# Substitutions in a nanobody against phosphoglycolate phosphatase

Target, phosphoglycolate phosphatase: MNKYKVILFDLDGTLSDPKVGITKSVQYALHKMGIFEPDIDKLEGFIGPPLQVSFTEYYNFNEANSQKAINLYRERFKEKGMFENELYLNIPLLLESLIEQGNALVVATSKPTVFSEQILKHFNIDQYFELIVGSNLDGTRASKTEIIQYILDTYTEFKLGDFIMIGDRKHDIIGSNNTGIDSIGVTYGYGSFEELKHSNPTFIVDTVEQLKDILMGSKVK

Starting nanobody, numbered sequentially along the chain: QVQLVESGGGLVQPGGSLRLSCVASGFTFDSSYIYYMGWFRQAPGKEREGLSRINLNSPRFTSYSDSVKGRFTISRDNAKNTVYLQMNSLKPEDTAVYYCARIDVNPREDTIEYYWGQGTQVTVSS

The two are predicted to dock like this:
Amino acid sequence: MNKYKVILFDLDGTLSDPKVGITKSVQYALHKMGIFEPDIDKLEGFIGPPLQVSFTEYYNFNEANSQKAINLYRERFKEKGMFENELYLNIPLLLESLIEQGNALVVATSKPTVFSEQILKHFNIDQYFELIVGSNLDGTRASKTEIIQYILDTYTEFKLGDFIMIGDRKHDIIGSNNTGIDSIGVTYGYGSFEELKHSNPTFIVDTVEQLKDILMGSKVK
Amino acid sequence: QVQLVESGGGLVQPGGSLRLSCVASGFTFDSSYIYYMGWFRQAPGKEREGLSRINLNSPRFTSYSDSVKGRFTISRDNAKNTVYLQMNSLKPEDTAVYYCARIDVNPREDTIEYYWGQGTQVTVSS
């Protein structure tokens, strides 16, 4: 059995590929604010971090304009974007294998909890997760540090070494380091190898199979 | 309003067994929000330690700390509004006050709330 008892998964770029839904909803919001970006590939930086962080970083929005953009983004996301999404190959098989091994599985995402629950139900993978923790719609508890800490406070029978966070962006790794748990950076999502490596993860893997190998562990009989 | 009453503690010799019961009142196990029932213990001079939990929402999950895995089993009887802890192969280091807890987890409101029973003493001694 693998060392890790409680496994935290990011959603976007880790369990599912949300590119179309996120980037088209950002494009919609930007268009409504008079900014025309026709190439959704240039909006991939929005996949992973909290929306307010990304609008500030890429468009220098102040707090008021970031909130306006988020509201506009959600107009399209609620109706279309949430479902313009695809599971990564072999994710359901991974989750099933981990449940059979007896691991507790938890979602830890910057995406609002209410949207995350709907997406997981849409893919029929919600039953694998004991707890789904995202941000609040009002923008509170949006950092990965806060989200991971909420989960740690829930599972008091485990020690920090029993937890591992799996994500594709630096914020996943930084949140893990801030809370004292191990991490796996996955390169198949939207963070580059260099972004992940500079954040000092415990492991970096390229595929869902390699992820499974670490989480399942091999035991000599 | 929420009440948890533990019973089944006592004195037992090493290698023996006990079954703890936790009768809940003021709620039913089929609530519409996420919550767990769990067992905890506190030995003299030590921090309270989580041992096992059972998720009462769908899907159901159980978990165990390393110190009790394979020796202790959590279970429930919804008709009796009761959670059990079967403790086998007891050791002197299992001596503690054992507490039942309800753990309400509401990520949407950023809250985690514990409701504790009064505890039942378990003493493992020859």

All structures and outcomes described here were predicted by computation, and none was confirmed by experiment.

Trial 1. The substitutions P107→F + D110→V, both in the nanobody's CDR3, ranked worse than the starting design. P107 had rested against target L131, V133 and Y150 and made a backbone hydrogen bond to target R141, with which D110 had formed a salt bridge. The variant could not be placed reliably on the target. Added bulk or lost charge could have been responsible.

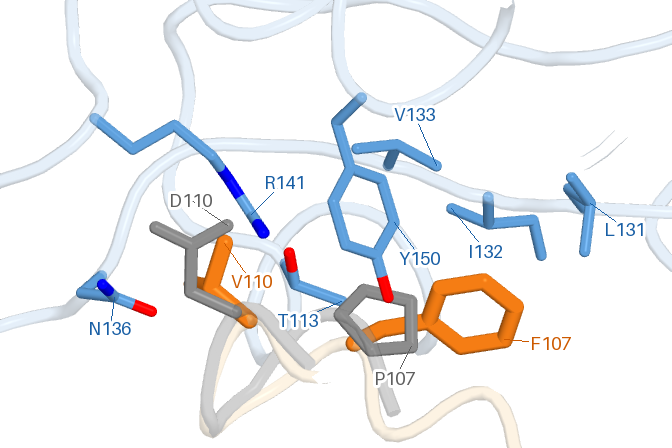
P107→F + D110→V near target L131, V133, R141 and Y150, with old side chains in gray, new ones in orange and target residues in blue. In every panel, a dashed line is a polar contact in that particular model; the text counts only contacts that most of the models share.

Trial 2. I34→L + P107→A was predicted to diminish binding relative to the start. In CDR1, I34 had only grazed target L131, whereas P107 had lain against several target side chains. Removing the rigid proline ring was the likelier cause, but the substitutions were not tested separately and the new pose was uncertain.

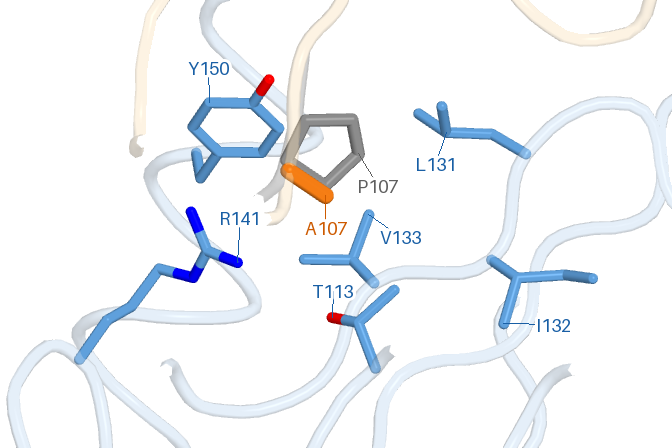
P107→A beside target L131, V133, R141 and Y150.

Trial 3. With Y36→E in CDR1, the design ranked worse than the start. The tyrosine had leaned on target E130 and hydrogen-bonded to its backbone, and no dependable pose emerged without it. Glutamate lacks both the ring and the hydroxyl donor, and its charge may have been repelled by E130.

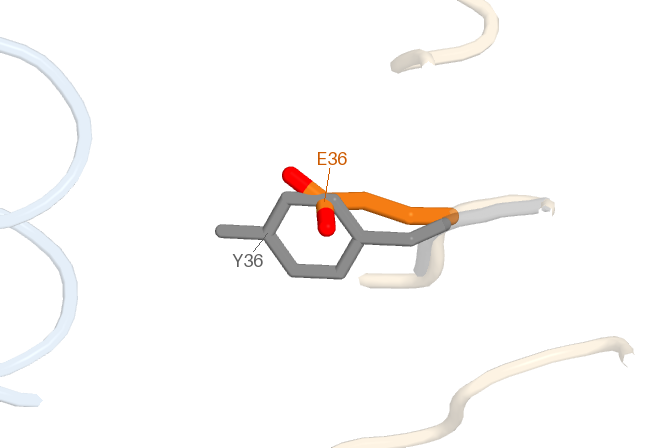
Y36→E, with the old binder laid onto the new pose and no target residue close enough to draw.

Trial 4. R108→E + D110→N was expected to reduce affinity compared with the start. R108, in CDR3, had touched target V114 and formed a salt bridge with E117, while D110 had paired with target R141. Reversing one charge and neutralizing the other plausibly undid both pairings, although the resulting complex was too uncertain to show new contacts.

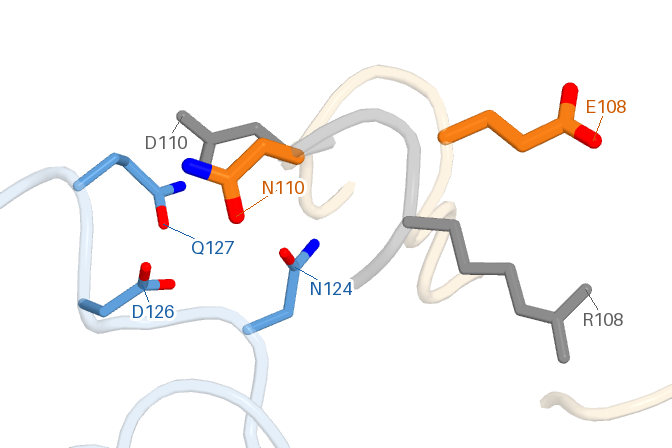
R108→E + D110→N near target N124, D126 and Q127, with the old binder superimposed on the new pose.

Trial 5. The pair R53→V + D110→M ranked worse than the start. From CDR2, R53 had formed a salt bridge with target E157, contacted Y155 and hydrogen-bonded to the backbone of T154. Valine has neither the reach nor the polar groups for that role, and methionine could not keep the salt bridge at 110. Either loss might explain why the variant found no clear placement.

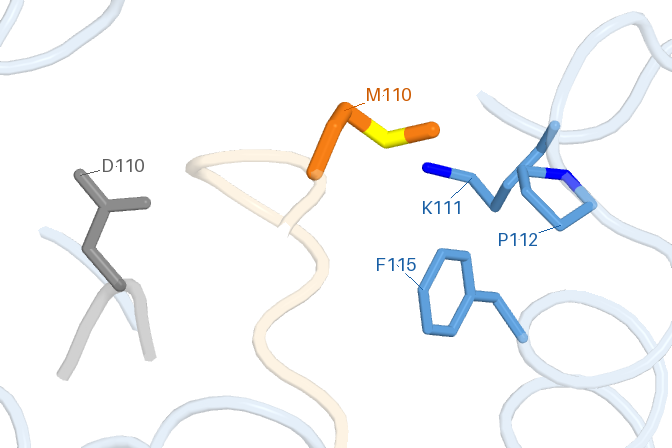
D110→M near target K111, P112 and F115, with the old binder overlaid on the new pose.

Trial 6. F61→G + R108→Y was predicted to diminish binding, so the start remained the best design so far. F61, in CDR2, had nestled against target I99, Y128, F129 and E130. Glycine removed that aromatic surface, while tyrosine at 108 lacked the charge that had complemented target E117. The new pose was unreliable, and the share of each substitution remained unknown.

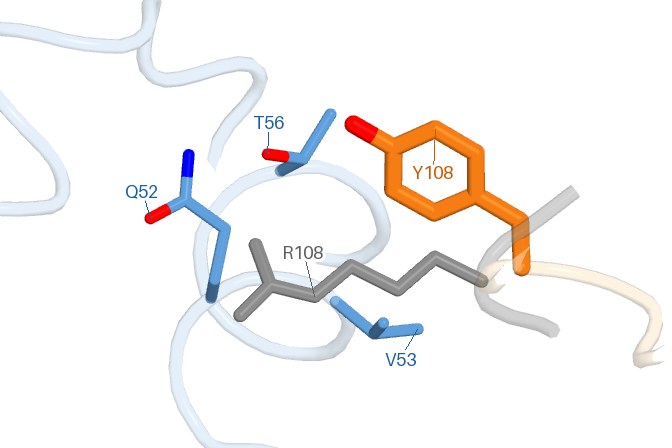
R108→Y near target Q52, V53 and T56, with the old binder laid onto the new pose.

Trial 7. F29→Y + D110→Q ranked far better and became the best design so far. Position 29, in CDR1, had no lasting target contact before or after. Q110 exchanged the salt bridge for hydrogen bonds to the backbone of target G134 and R141, and lay against V133, R141 and Y150. Its longer, neutral side chain probably suited this site by donating hydrogen bonds that aspartate could not, although Y29 may also have contributed. Elsewhere, framework F40 gained contact with target T156, while nanobody Y36 lost its bond to the target E130 backbone, and nanobody P59 and F61 parted from target Q127 and F129, respectively.

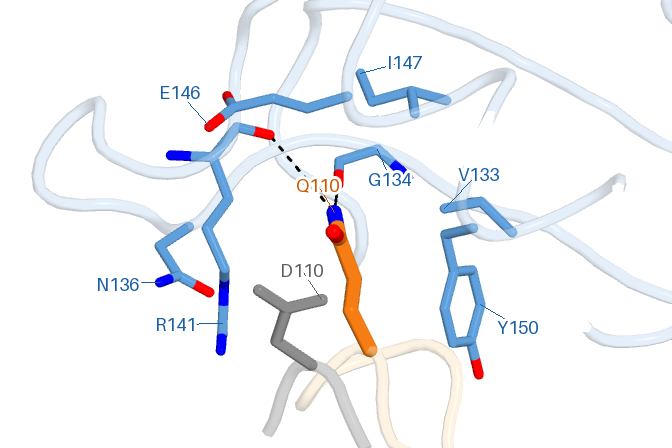
D110→Q among target V133, G134, R141 and Y150.

Trial 8. N106→D, in CDR3, was expected to reduce affinity greatly relative to the trial 7 design. Both residues made the same backbone hydrogen bond to target Y150, though nanobody F40 lost its contact with target T156. The contacts did little to explain so large an effect. Since the two side chains are nearly alike in shape, the added negative charge was the probable cause.

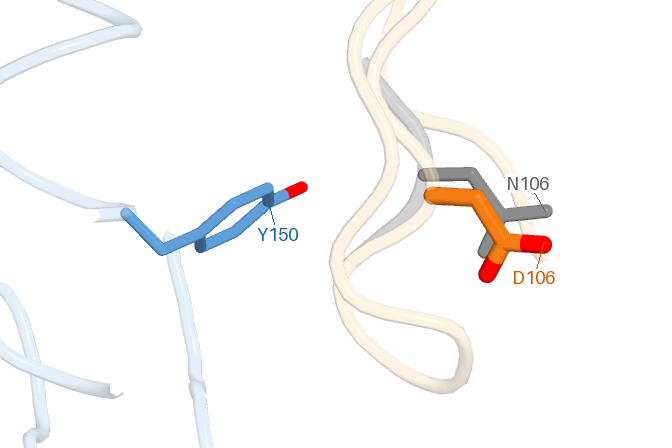
N106→D beside target Y150.

Trial 9. S58→N, in CDR2, was predicted to boost binding over the trial 7 design and was carried forward. Neither serine nor asparagine touched the target consistently, so the contacts did not explain the gain.

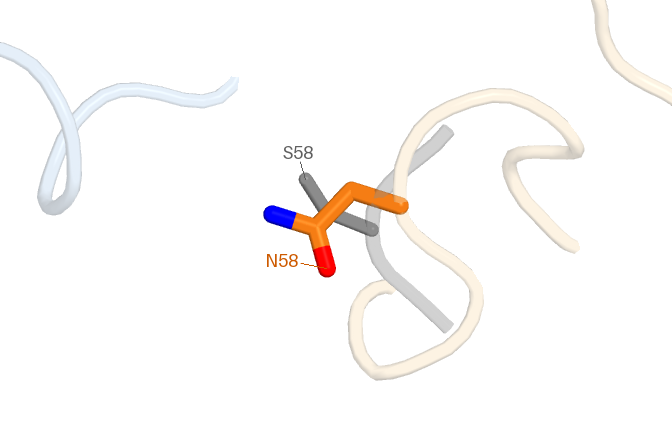
S58→N, with no target residue near enough to be shown.

Trial 10. With R53→L + P107→V, the design ranked far worse than that of trial 9. R53 had by then formed salt bridges with both E130 and E157 of the target, and P107 had rested on target V133. The variant had no trustworthy pose. Placing a hydrophobic residue between two acids was probably costly, and losing the proline may also have loosened CDR3.

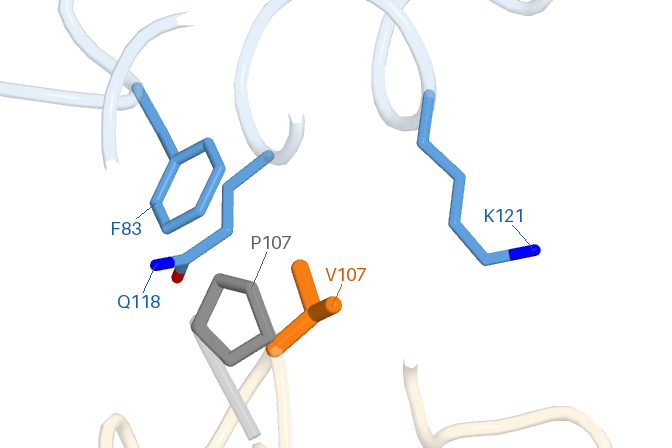
P107→V near target F83, Q118 and K121, with the old binder superimposed on the new pose.

Trial 11. V105→L + N106→L, in CDR3, was expected to enhance affinity over the trial 9 design, and both substitutions were kept. V105 had only brushed target L131, Y150 and T154, whereas the longer L105 settled against L131 and T154. L106 gave up the backbone hydrogen bond to target Y150 and merely skimmed that residue. Closer nonpolar packing at 105 was a plausible source of the gain, though it was not tested alone.

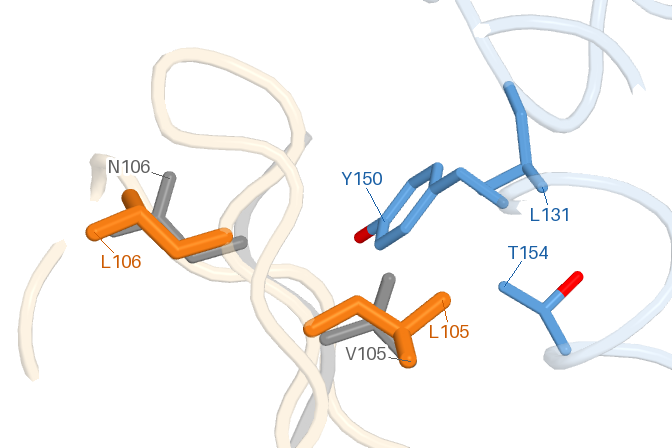
V105→L + N106→L beside target L131, Y150 and T154.

Trial 12. Q110→N + T111→I ranked far worse than the best design so far. N110 retained a hydrogen bond to target R141 but lost those to the backbone of G134 and R141, along with the packing against R141 and Y150. I111 preserved the backbone hydrogen bond to target Y150. Nanobody R108 lost its hold on target T113, V114 and E117, and new contacts from nanobody F61 and P107 evidently did not compensate. An amide one carbon too short at 110 may have unsettled the loop, though an effect of I111 could not be excluded.

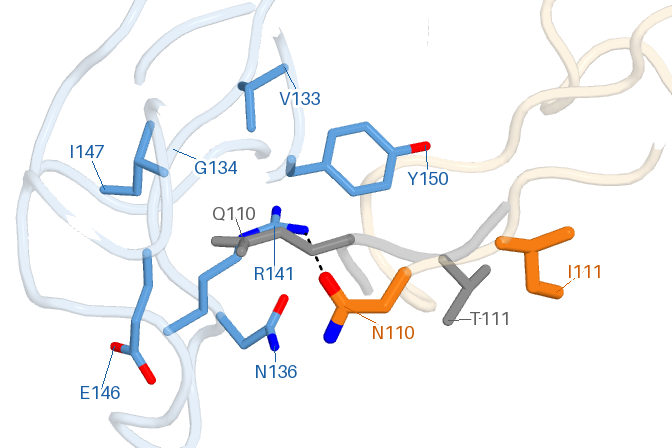
Q110→N + T111→I among target V133, G134, R141 and Y150.

Trial 13. R108→E + Q110→D was predicted to diminish binding sharply relative to the trial 11 design. E108 made a backbone hydrogen bond to target N136 in place of arginine's contacts with T113, V114 and E117. D110 recovered the salt bridge with target R141 but forfeited glutamine's hydrogen bonds and packing. Although nanobody P107 regained contact with target R141 and Y150, the losses at one or both substituted positions apparently weighed more.

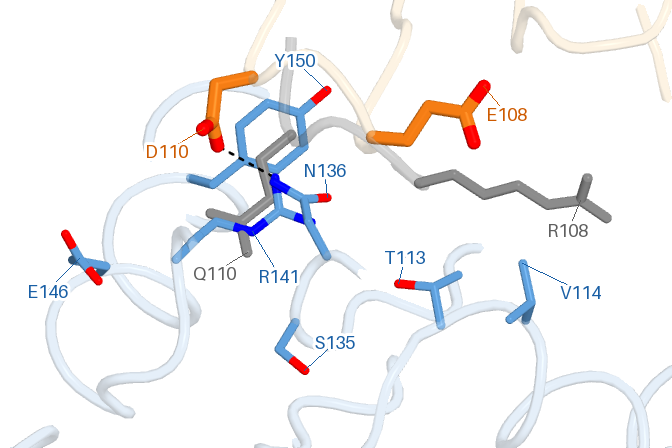
R108→E + Q110→D near target T113, V114, N136 and R141.

Trial 14. The combination F61→R + I112→F ranked far worse than the trial 11 design. F61 had lain against target E130, and I112, in CDR3, had fitted against target Y150, D153 and T154. No credible pose remained. Phenylalanine may have been too bulky at 112, or arginine a poor replacement for the ring at 61, despite the acid nearby.

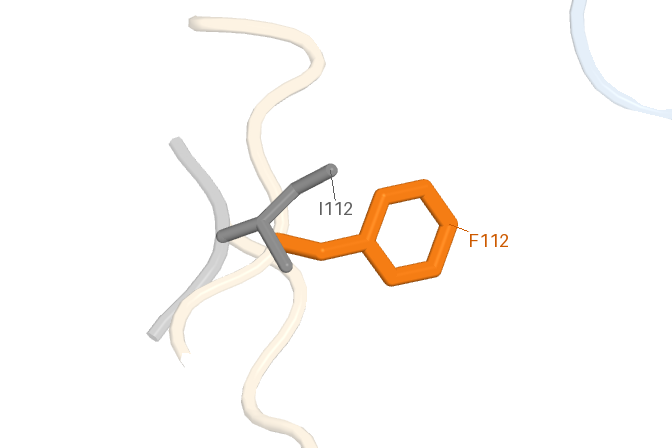
I112→F, with the old binder overlaid on the new pose and no target residue within drawing range.

The best design overall came from trial 11. It carried F29→Y + S58→N + V105→L + N106→L + D110→Q, ranked far better than the start and had a confidently predicted interface.

Final nanobody: QVQLVESGGGLVQPGGSLRLSCVASGFTYDSSYIYYMGWFRQAPGKEREGLSRINLNNPRFTSYSDSVKGRFTISRDNAKNTVYLQMNSLKPEDTAVYYCARIDLLPREQTIEYYWGQGTQVTVSS

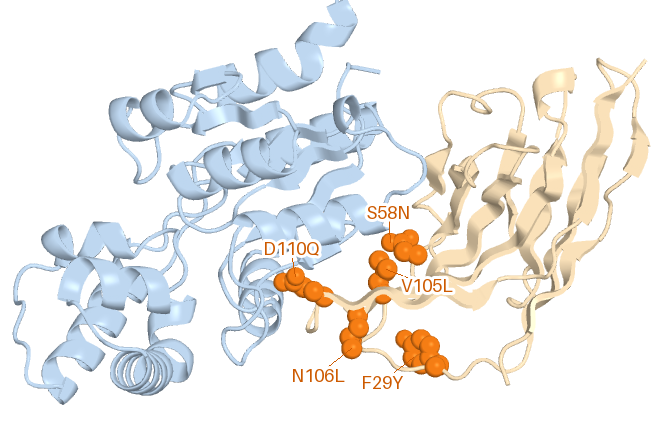
The whole final complex, with the target in pale blue, the nanobody in pale orange and side chains that differ from the start as orange spheres.

Against this target, the predictions favored a CDR3 that combined close packing with well-placed polar groups. Glutamine at 110 reached the backbone of target G134 and R141, while leucine at 105 and isoleucine at 112 covered the surface around target L131, Y150 and T154. Arginine at 53 complemented target E130 and E157, and arginine at 108 paired with target E117. The better designs also retained P107 and the aromatic Y36 and F61 beside target E130. Among these preferences, only the one at 36 was tested by a single substitution.

The predictions disfavored acidic side chains at nanobody positions 36 and 106. On the weaker evidence of paired substitutions, they also argued against shortening Q110, enlarging I112, replacing P107 or F61, and removing the positive charge at 53 or 108.